Mutating a minibinder against heme oxygenase

The target was heme oxygenase from Roseovarius indicus, or possibly one domain of it, a member of an enzyme family that breaks down heme. The binding site lay mostly on helices and mixed arginines, histidines and other polar residues with aromatic and aliphatic side chains. The binder was a helical protein of 80 residues.

Target sequence: MSTPSLREALRAHTDAEHQALHRHAAFDGLFRGTLDVVGYRALMIRLYGFHTPLDRAIMETLAGRPAPDSGYRYAPRAPLLAQDMQALGAPGGTPPLCPGARALVTPDTIGGVLYVLEGATMGGSQIDRAAHRLLGHDGPAGRRYWAWCRAEGKHRWPLTLRHLDHLQSTGAPLPPLLHGALGTFRLLADWLAPLDLPAPIPQARRA

Starting binder sequence: MSAIERMFSLISEDELFERMEKKIGFNAKDEVKEAPIEQRADYLSFLFFGVMMSNDKLFKLYMDSEDDDEYGEKLLEYLK

Predicted complex (target, then binder):
Amino acid sequence: MSTPSLREALRAHTDAEHQALHRHAAFDGLFRGTLDVVGYRALMIRLYGFHTPLDRAIMETLAGRPAPDSGYRYAPRAPLLAQDMQALGAPGGTPPLCPGARALVTPDTIGGVLYVLEGATMGGSQIDRAAHRLLGHDGPAGRRYWAWCRAEGKHRWPLTLRHLDHLQSTGAPLPPLLHGALGTFRLLADWLAPLDLPAPIPQARRA
Amino acid sequence: MSAIERMFSLISEDELFERMEKKIGFNAKDEVKEAPIEQRADYLSFLFFGVMMSNDKLFKLYMDSEDDDEYGEKLLEYLK
Repeated sequence: MSTPSLREALRAHTDAEHQALHRHAAFDGLFRGTLDVVGYRALMIRLYGFHTPLDRAIMETLAGRPAPDSGYRYAPRAPLLAQDMQALGAPGGTPPLCPGARALVTPDTIGGVLYVLEGATMGGSQIDRAAHRLLGHDGPAGRRYWAWCRAEGKHRWPLTLRHLDHLQSTGAPLPPLLHGALGTFRLLADWLAPLDLPAPIPQARRA
Repeated sequence: MSAIERMFSLISEDELFERMEKKIGFNAKDEVKEAPIEQRADYLSFLFFGVMMSNDKLFKLYMDSEDDDEYGEKLLEYLK
């Protein structure tokens, strides 16, 4: 009997959470054509609030370590989301930031966190066309994050998997990686839950 | 053109839904049909992507494809 690889174990234990994310209500209106620009802006603000503390925690954790031999390099998501929020006319000031994102990232959990974030980046590539249709103009303003996901996600994924193989070769234990991966999925799903996007409410009109 | 759009150009929506359910157990017909016709391919692509990433054979087809037309054609052959 062979021991499952870290990536096989992570996939097996997080599959349900991953599939649930693709059916999360926060994305329904985007694909059903019922989301307007106000709702889309709220989604992008929420994603900025998720990624900002997480980017920081990841970069701080990596800064004190040698670069991984895997070739993987983390790219922060928050700067693109900030540009999109600005293009969408988001209110000034700091939007709500996801509590608990920082505590999730440790040297032992980070491989699982990255597994989820880079998988989500590939999933985000599927959103760019819908965002473009919603925004109704040429050019990437308001959807730079999704365009980046579409351009980068596919080639970033093998580097992520190679990083997990490297971690396995150095004896990294599975339980903290699972904690990081499951925690990332659950934190994101919970953070997006307030985006209960209303269906268009029929307004009674009097003749 | 997405891979799903490619497949819709080759077979009907109902045929694709039937093949996905029969061959891989994936059923998003009710969700997708509630969307406007011009958004159905994108919505199906998003819902399917979650399942595809969990299926080694489907994911390999995705990663090995040069573009979305090739991926759509490979998926259609796989779903026969």

Each design was made from the template, meaning the best binder up to that point, and compared with it. All structures and outcomes came from computation, and none was measured by experiment.

1. The model suggested that M63->E left affinity for the target lower than before. In binder helix 5, M63 had packed against target K154 and P158, whereas the glutamate only grazed target L161. A charged group was probably a poor substitute for methionine against a proline ring and the hydrocarbon stem of a lysine.

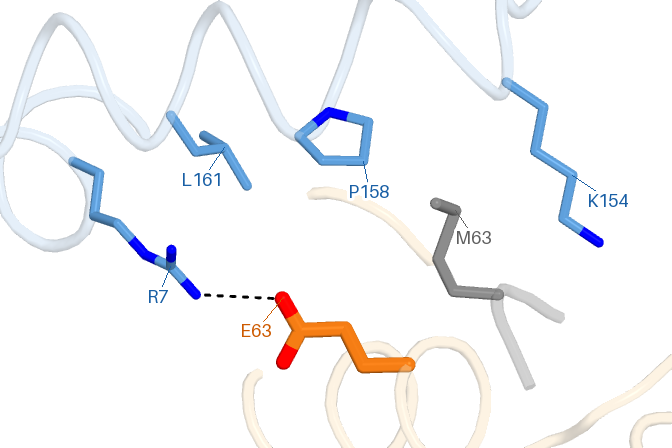
M63->E near target K154, P158 and L161, with the old side chain in gray, the new one in orange and target residues in blue. The close-ups each come from a single predicted structure, whose polar contacts are dashed; only those that persist from model to model count as bonds in the text.

2. The Y43->N variant was compared with the template, and its predicted binding was judged equivalent. Y43, in helix 4, had hydrogen-bonded to target D28 and rested on target F31 and R32. Asparagine kept only the F31 contact. A new salt bridge from binder D42 to target R129 may have offset the losses.

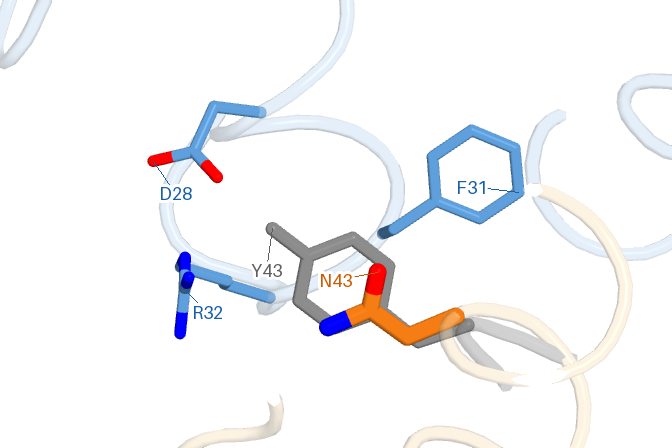
Y43->N with target D28, F31 and R32.

3. With D56->Y, the target was expected to be held far more weakly. The aspartate in helix 5 had formed a salt bridge with target R11, which the tyrosine hardly reached. The binder also shifted, losing links to target G33 and R129. Either the missing charge or the added bulk could have unsettled it.

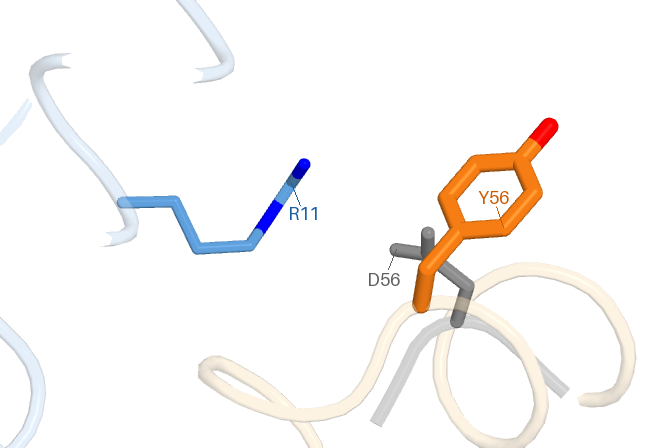
D56->Y beside target R11.

4. Modelling indicated that S45->T lowered affinity. In helix 4, serine had only brushed target Q126, while threonine packed against it. The added contact did not explain the decline, but a side chain branched close to the backbone may have fitted poorly here, and threonine is also a weak helix former.

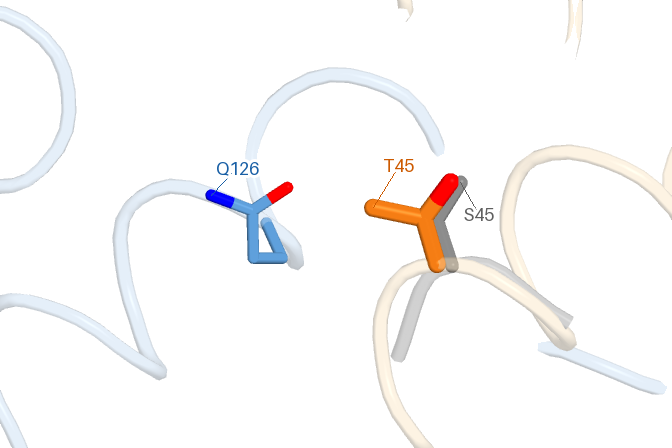
S45->T beside target Q126.

5. The F59->M variant was predicted to bind better, and it became the template. F59, in helix 5, had packed on target M122 and W157. Methionine kept the M122 contact, and binder Q39 gained a hydrogen bond to the backbone of target L30. A flexible hydrophobic chain may have let the binder settle more comfortably than a rigid ring had.

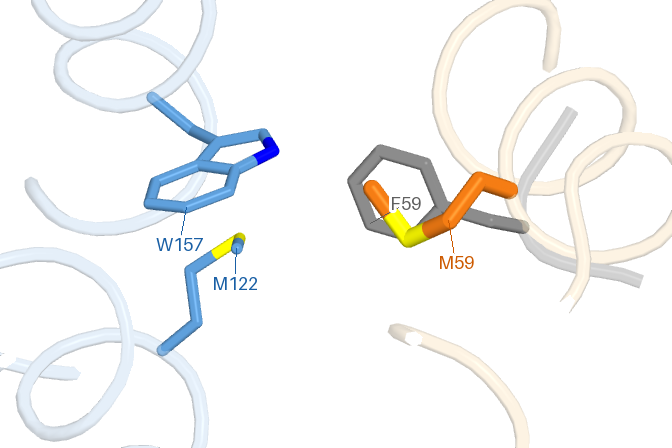
F59->M with target M122 and W157.

6. With E31->D, the target was expected to be held about equally tightly, so the template stayed. The glutamate in helix 3 had paired with target R23, and aspartate formed salt bridges with both target R23 and R32. Either acid seemed to suit these arginines, and the extra pairing brought no evident benefit.

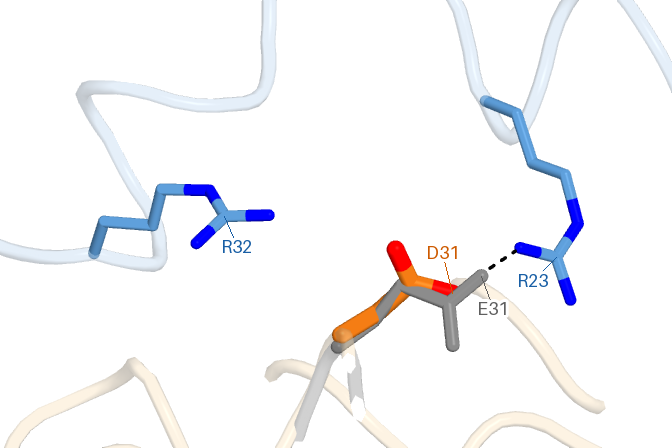
E31->D with target R23 and R32.

7. The model suggested that Y43->F left affinity about where it was. Phenylalanine preserved the packing on target F31 and R32 but lacked the hydroxyl that had bonded to target D28. Together with the asparagine in design 2, this implied that the hydrogen bond was dispensable.

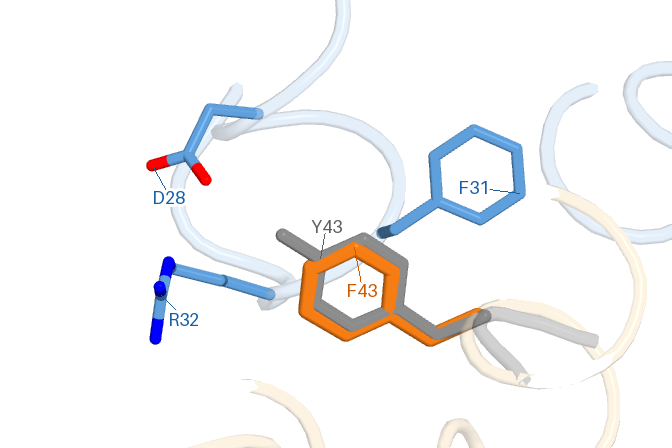
Y43->F with target D28, F31 and R32.

8. The predicted binding of the S2->Q variant was judged equivalent to the template's. Both side chains, in a loop at the binder's N terminus, made only glancing contact with target R129. That arginine exchanged binder D68 for E5 and D42 as salt-bridge partners, apparently with little net effect.

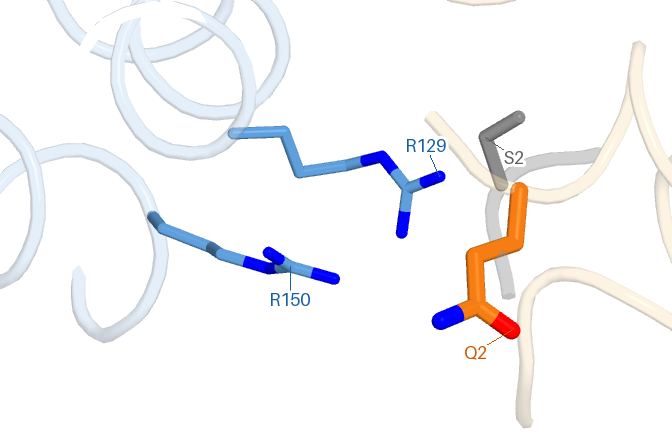
S2->Q with target R129 and R150.

9. With F46->L, the target was expected to be held more weakly. From helix 4, F46 had packed among target H22, F27, F31, Q126 and I127. Leucine retained the packing on H22 and F31 and the backbone hydrogen bond to H22, but lost the rest. Although hydrophobic, it was probably too small to fill this largely aromatic pocket.

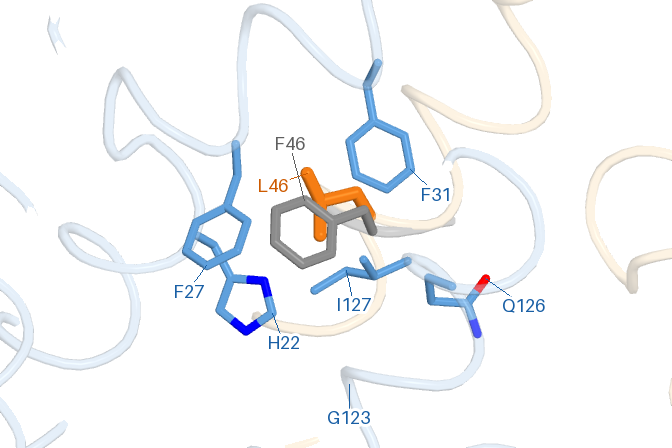
F46->L among target H22, F27, F31, Q126 and I127.

10. Modelling indicated that E38->D/Q39->R/S45->A, all in helix 4, left affinity essentially unchanged. Position 38 kept its backbone hydrogen bond to target R133, and alanine, like serine, only skimmed target Q126. Arginine gave up the bonds from Q39 to the target backbone at L30 and F31. It packed on target G33 and R133 instead, bringing like charges close together. Gains and losses may have cancelled, but the mutations could not be judged separately.

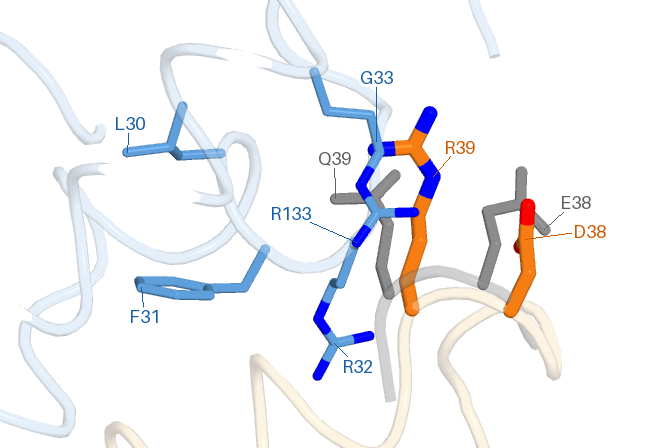
Q39->R and E38->D with target L30, F31, R32, G33 and R133.

11. The N27->K variant was predicted to bind about as well as the template. Neither side chain at this binder loop position had much contact with target R23, so the new positive charge was probably too peripheral to matter.

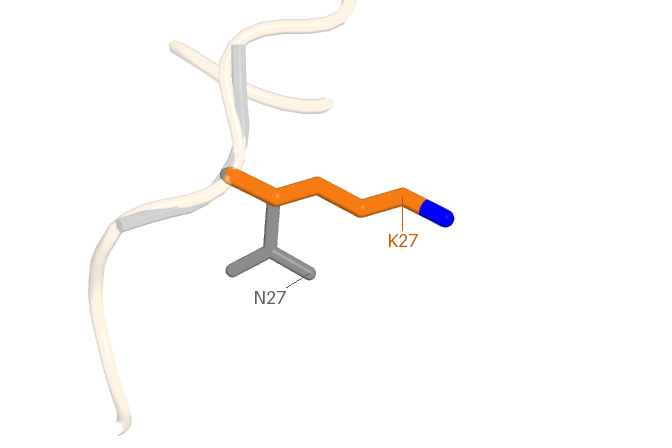
N27->K, with no target residue close enough to be drawn.

12. With G50->P, the target was expected to be held more tightly, and the mutation was carried forward. Glycine in helix 4 had scarcely met target H18, Q19 and H22, whereas the proline ring packed against each of them. Proline often disrupts helices, but here filling the gap appeared to outweigh both that risk and the loss of a hydrogen bond from binder S54 to target D15.

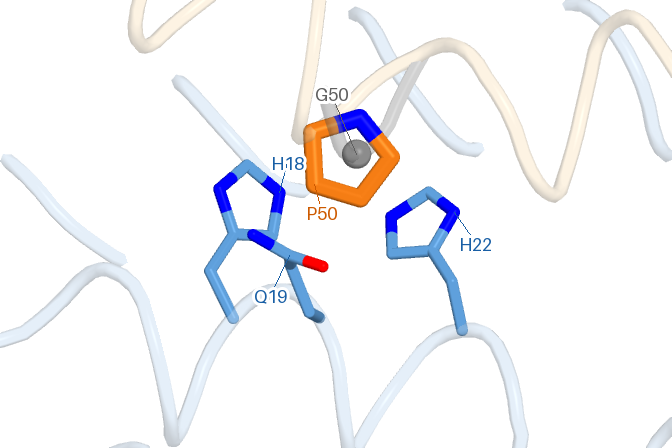
G50->P with target H18, Q19 and H22.

13. The model suggested that Q39->N left affinity roughly as before, and the template was retained. Glutamine in helix 4 had hydrogen-bonded to the target backbone at L30 and G33 and packed on target R133. The shorter amide bonded to R133 and to the backbone of target F31, on which it also packed. One polar arrangement seemed to replace another of similar value.

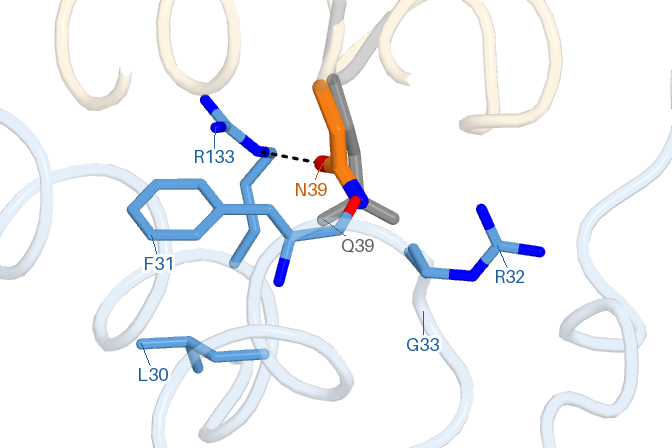
Q39->N with target L30, F31, R32, G33 and R133.

14. The L47->M/M53->P/S65->A variant was predicted to bind far worse, and it could not be placed reliably on the target. In the template, L47 in helix 4 had packed on target R23, and the backbone of loop residue S65 had bonded to target K154. M53, also in helix 4, had lain among target H18, G119, M122 and W157. Replacing that long side chain with a second proline in the helix was a plausible cause, although no design isolated it.

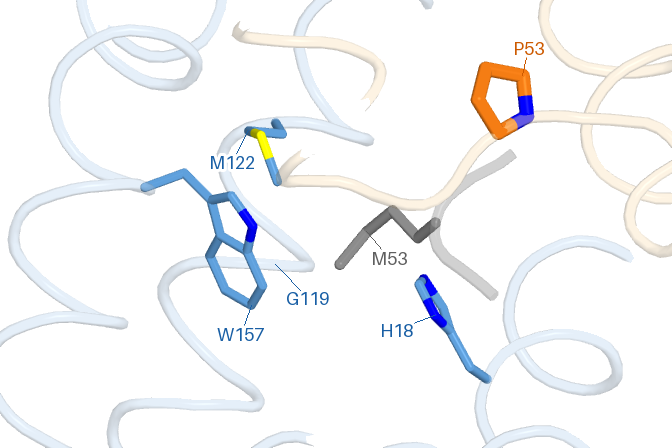
M53->P, with the variant laid onto the earlier design's pose, near target H18, G119, M122 and W157.

15. With M53->S/M63->E/G72->V, the target was expected to be held far more weakly. Serine hydrogen-bonded to target H18 but gave up the hydrophobic packing of M53. E63 left target K154 and P158, forming a salt bridge with target R7 and bonding to and packing on target W157. Position 72, in helix 6, had no lasting target contact before or after. The new polar links apparently could not replace the methionines, but the blame could not be apportioned, and M63->E had already been unfavorable alone.

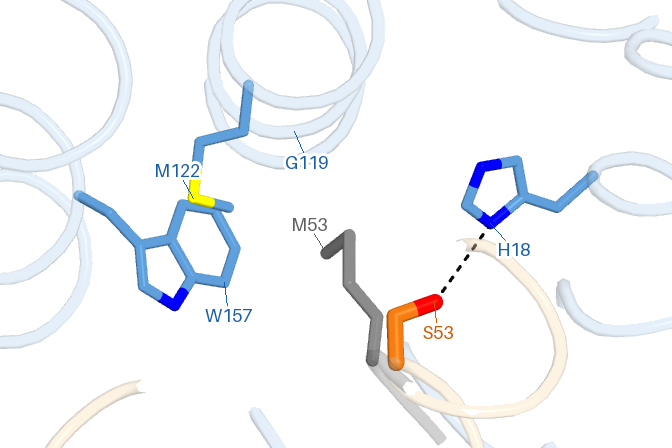
M53->S with target H18, G119, M122 and W157.

16. Modelling indicated that Q39->N/S45->G/F49->N raised affinity, and this design became the template. N39 engaged target F31 and R133 as in design 13. Glycine withdrew from target Q126, on which S45 had packed in the template, and binder D42 now packed there. N49 kept the contact of F49 with target H22 but not those with M122 and G123. Since Q39->N alone had been neutral, the gain probably involved position 45, position 49 or the combination. Smaller side chains may have let helix 4 seat better, though the contacts did not establish this.

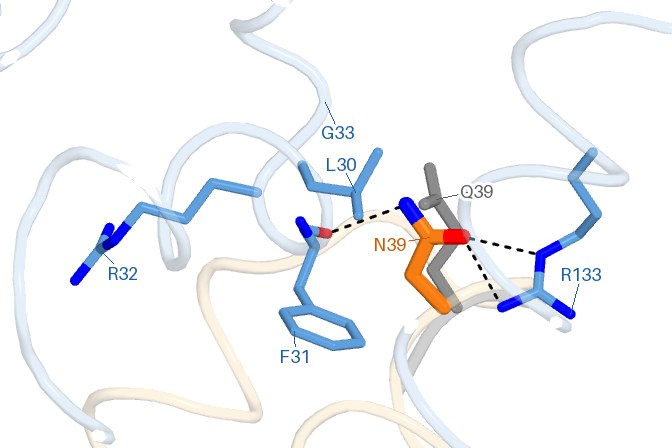
Q39->N with target L30, F31, R32, G33 and R133.

Design 16 was the best overall. It carried Q39->N/S45->G/F49->N/G50->P/F59->M, had a confidently modelled interface, and was predicted to bind far better than the starting design.

Final binder sequence: MSAIERMFSLISEDELFERMEKKIGFNAKDEVKEAPIENRADYLGFLFNPVMMSNDKLMKLYMDSEDDDEYGEKLLEYLK

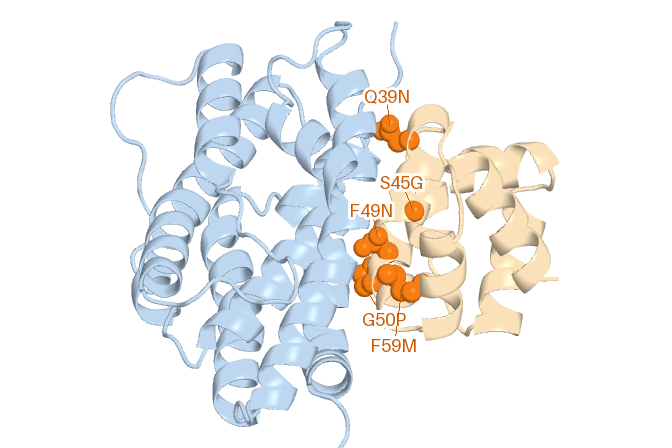
The whole final complex, with the target in pale blue, the binder in pale orange and the side chains that differ from the start as orange spheres.

The predictions favored an interface carried by binder helices 4 and 5. Position 46 called for a large aromatic ring in the pocket formed by target H22, F27, F31, Q126 and I127, and position 50 for a compact proline against target H18, Q19 and H22. Methionines at 53, 59 and 63 covered the surface around target M122, W157 and P158, although the evidence for M53 came only from combined mutations. Glycine at 45 and asparagine at 49 were favored as a set with N39.

Around this core, the modelled binder met target R23, R32, R129 and R133 with the acids E31, E34 and D42. There was latitude here: position 31 accepted either acid, 39 either amide, and 43 tyrosine, phenylalanine or asparagine. Aspartate was preferred to tyrosine at 56, even though its salt bridge was not among the final contacts. The predictions argued against that tyrosine, threonine at 45, leucine at 46 and glutamate at 63, and, less certainly, against proline or serine at 53.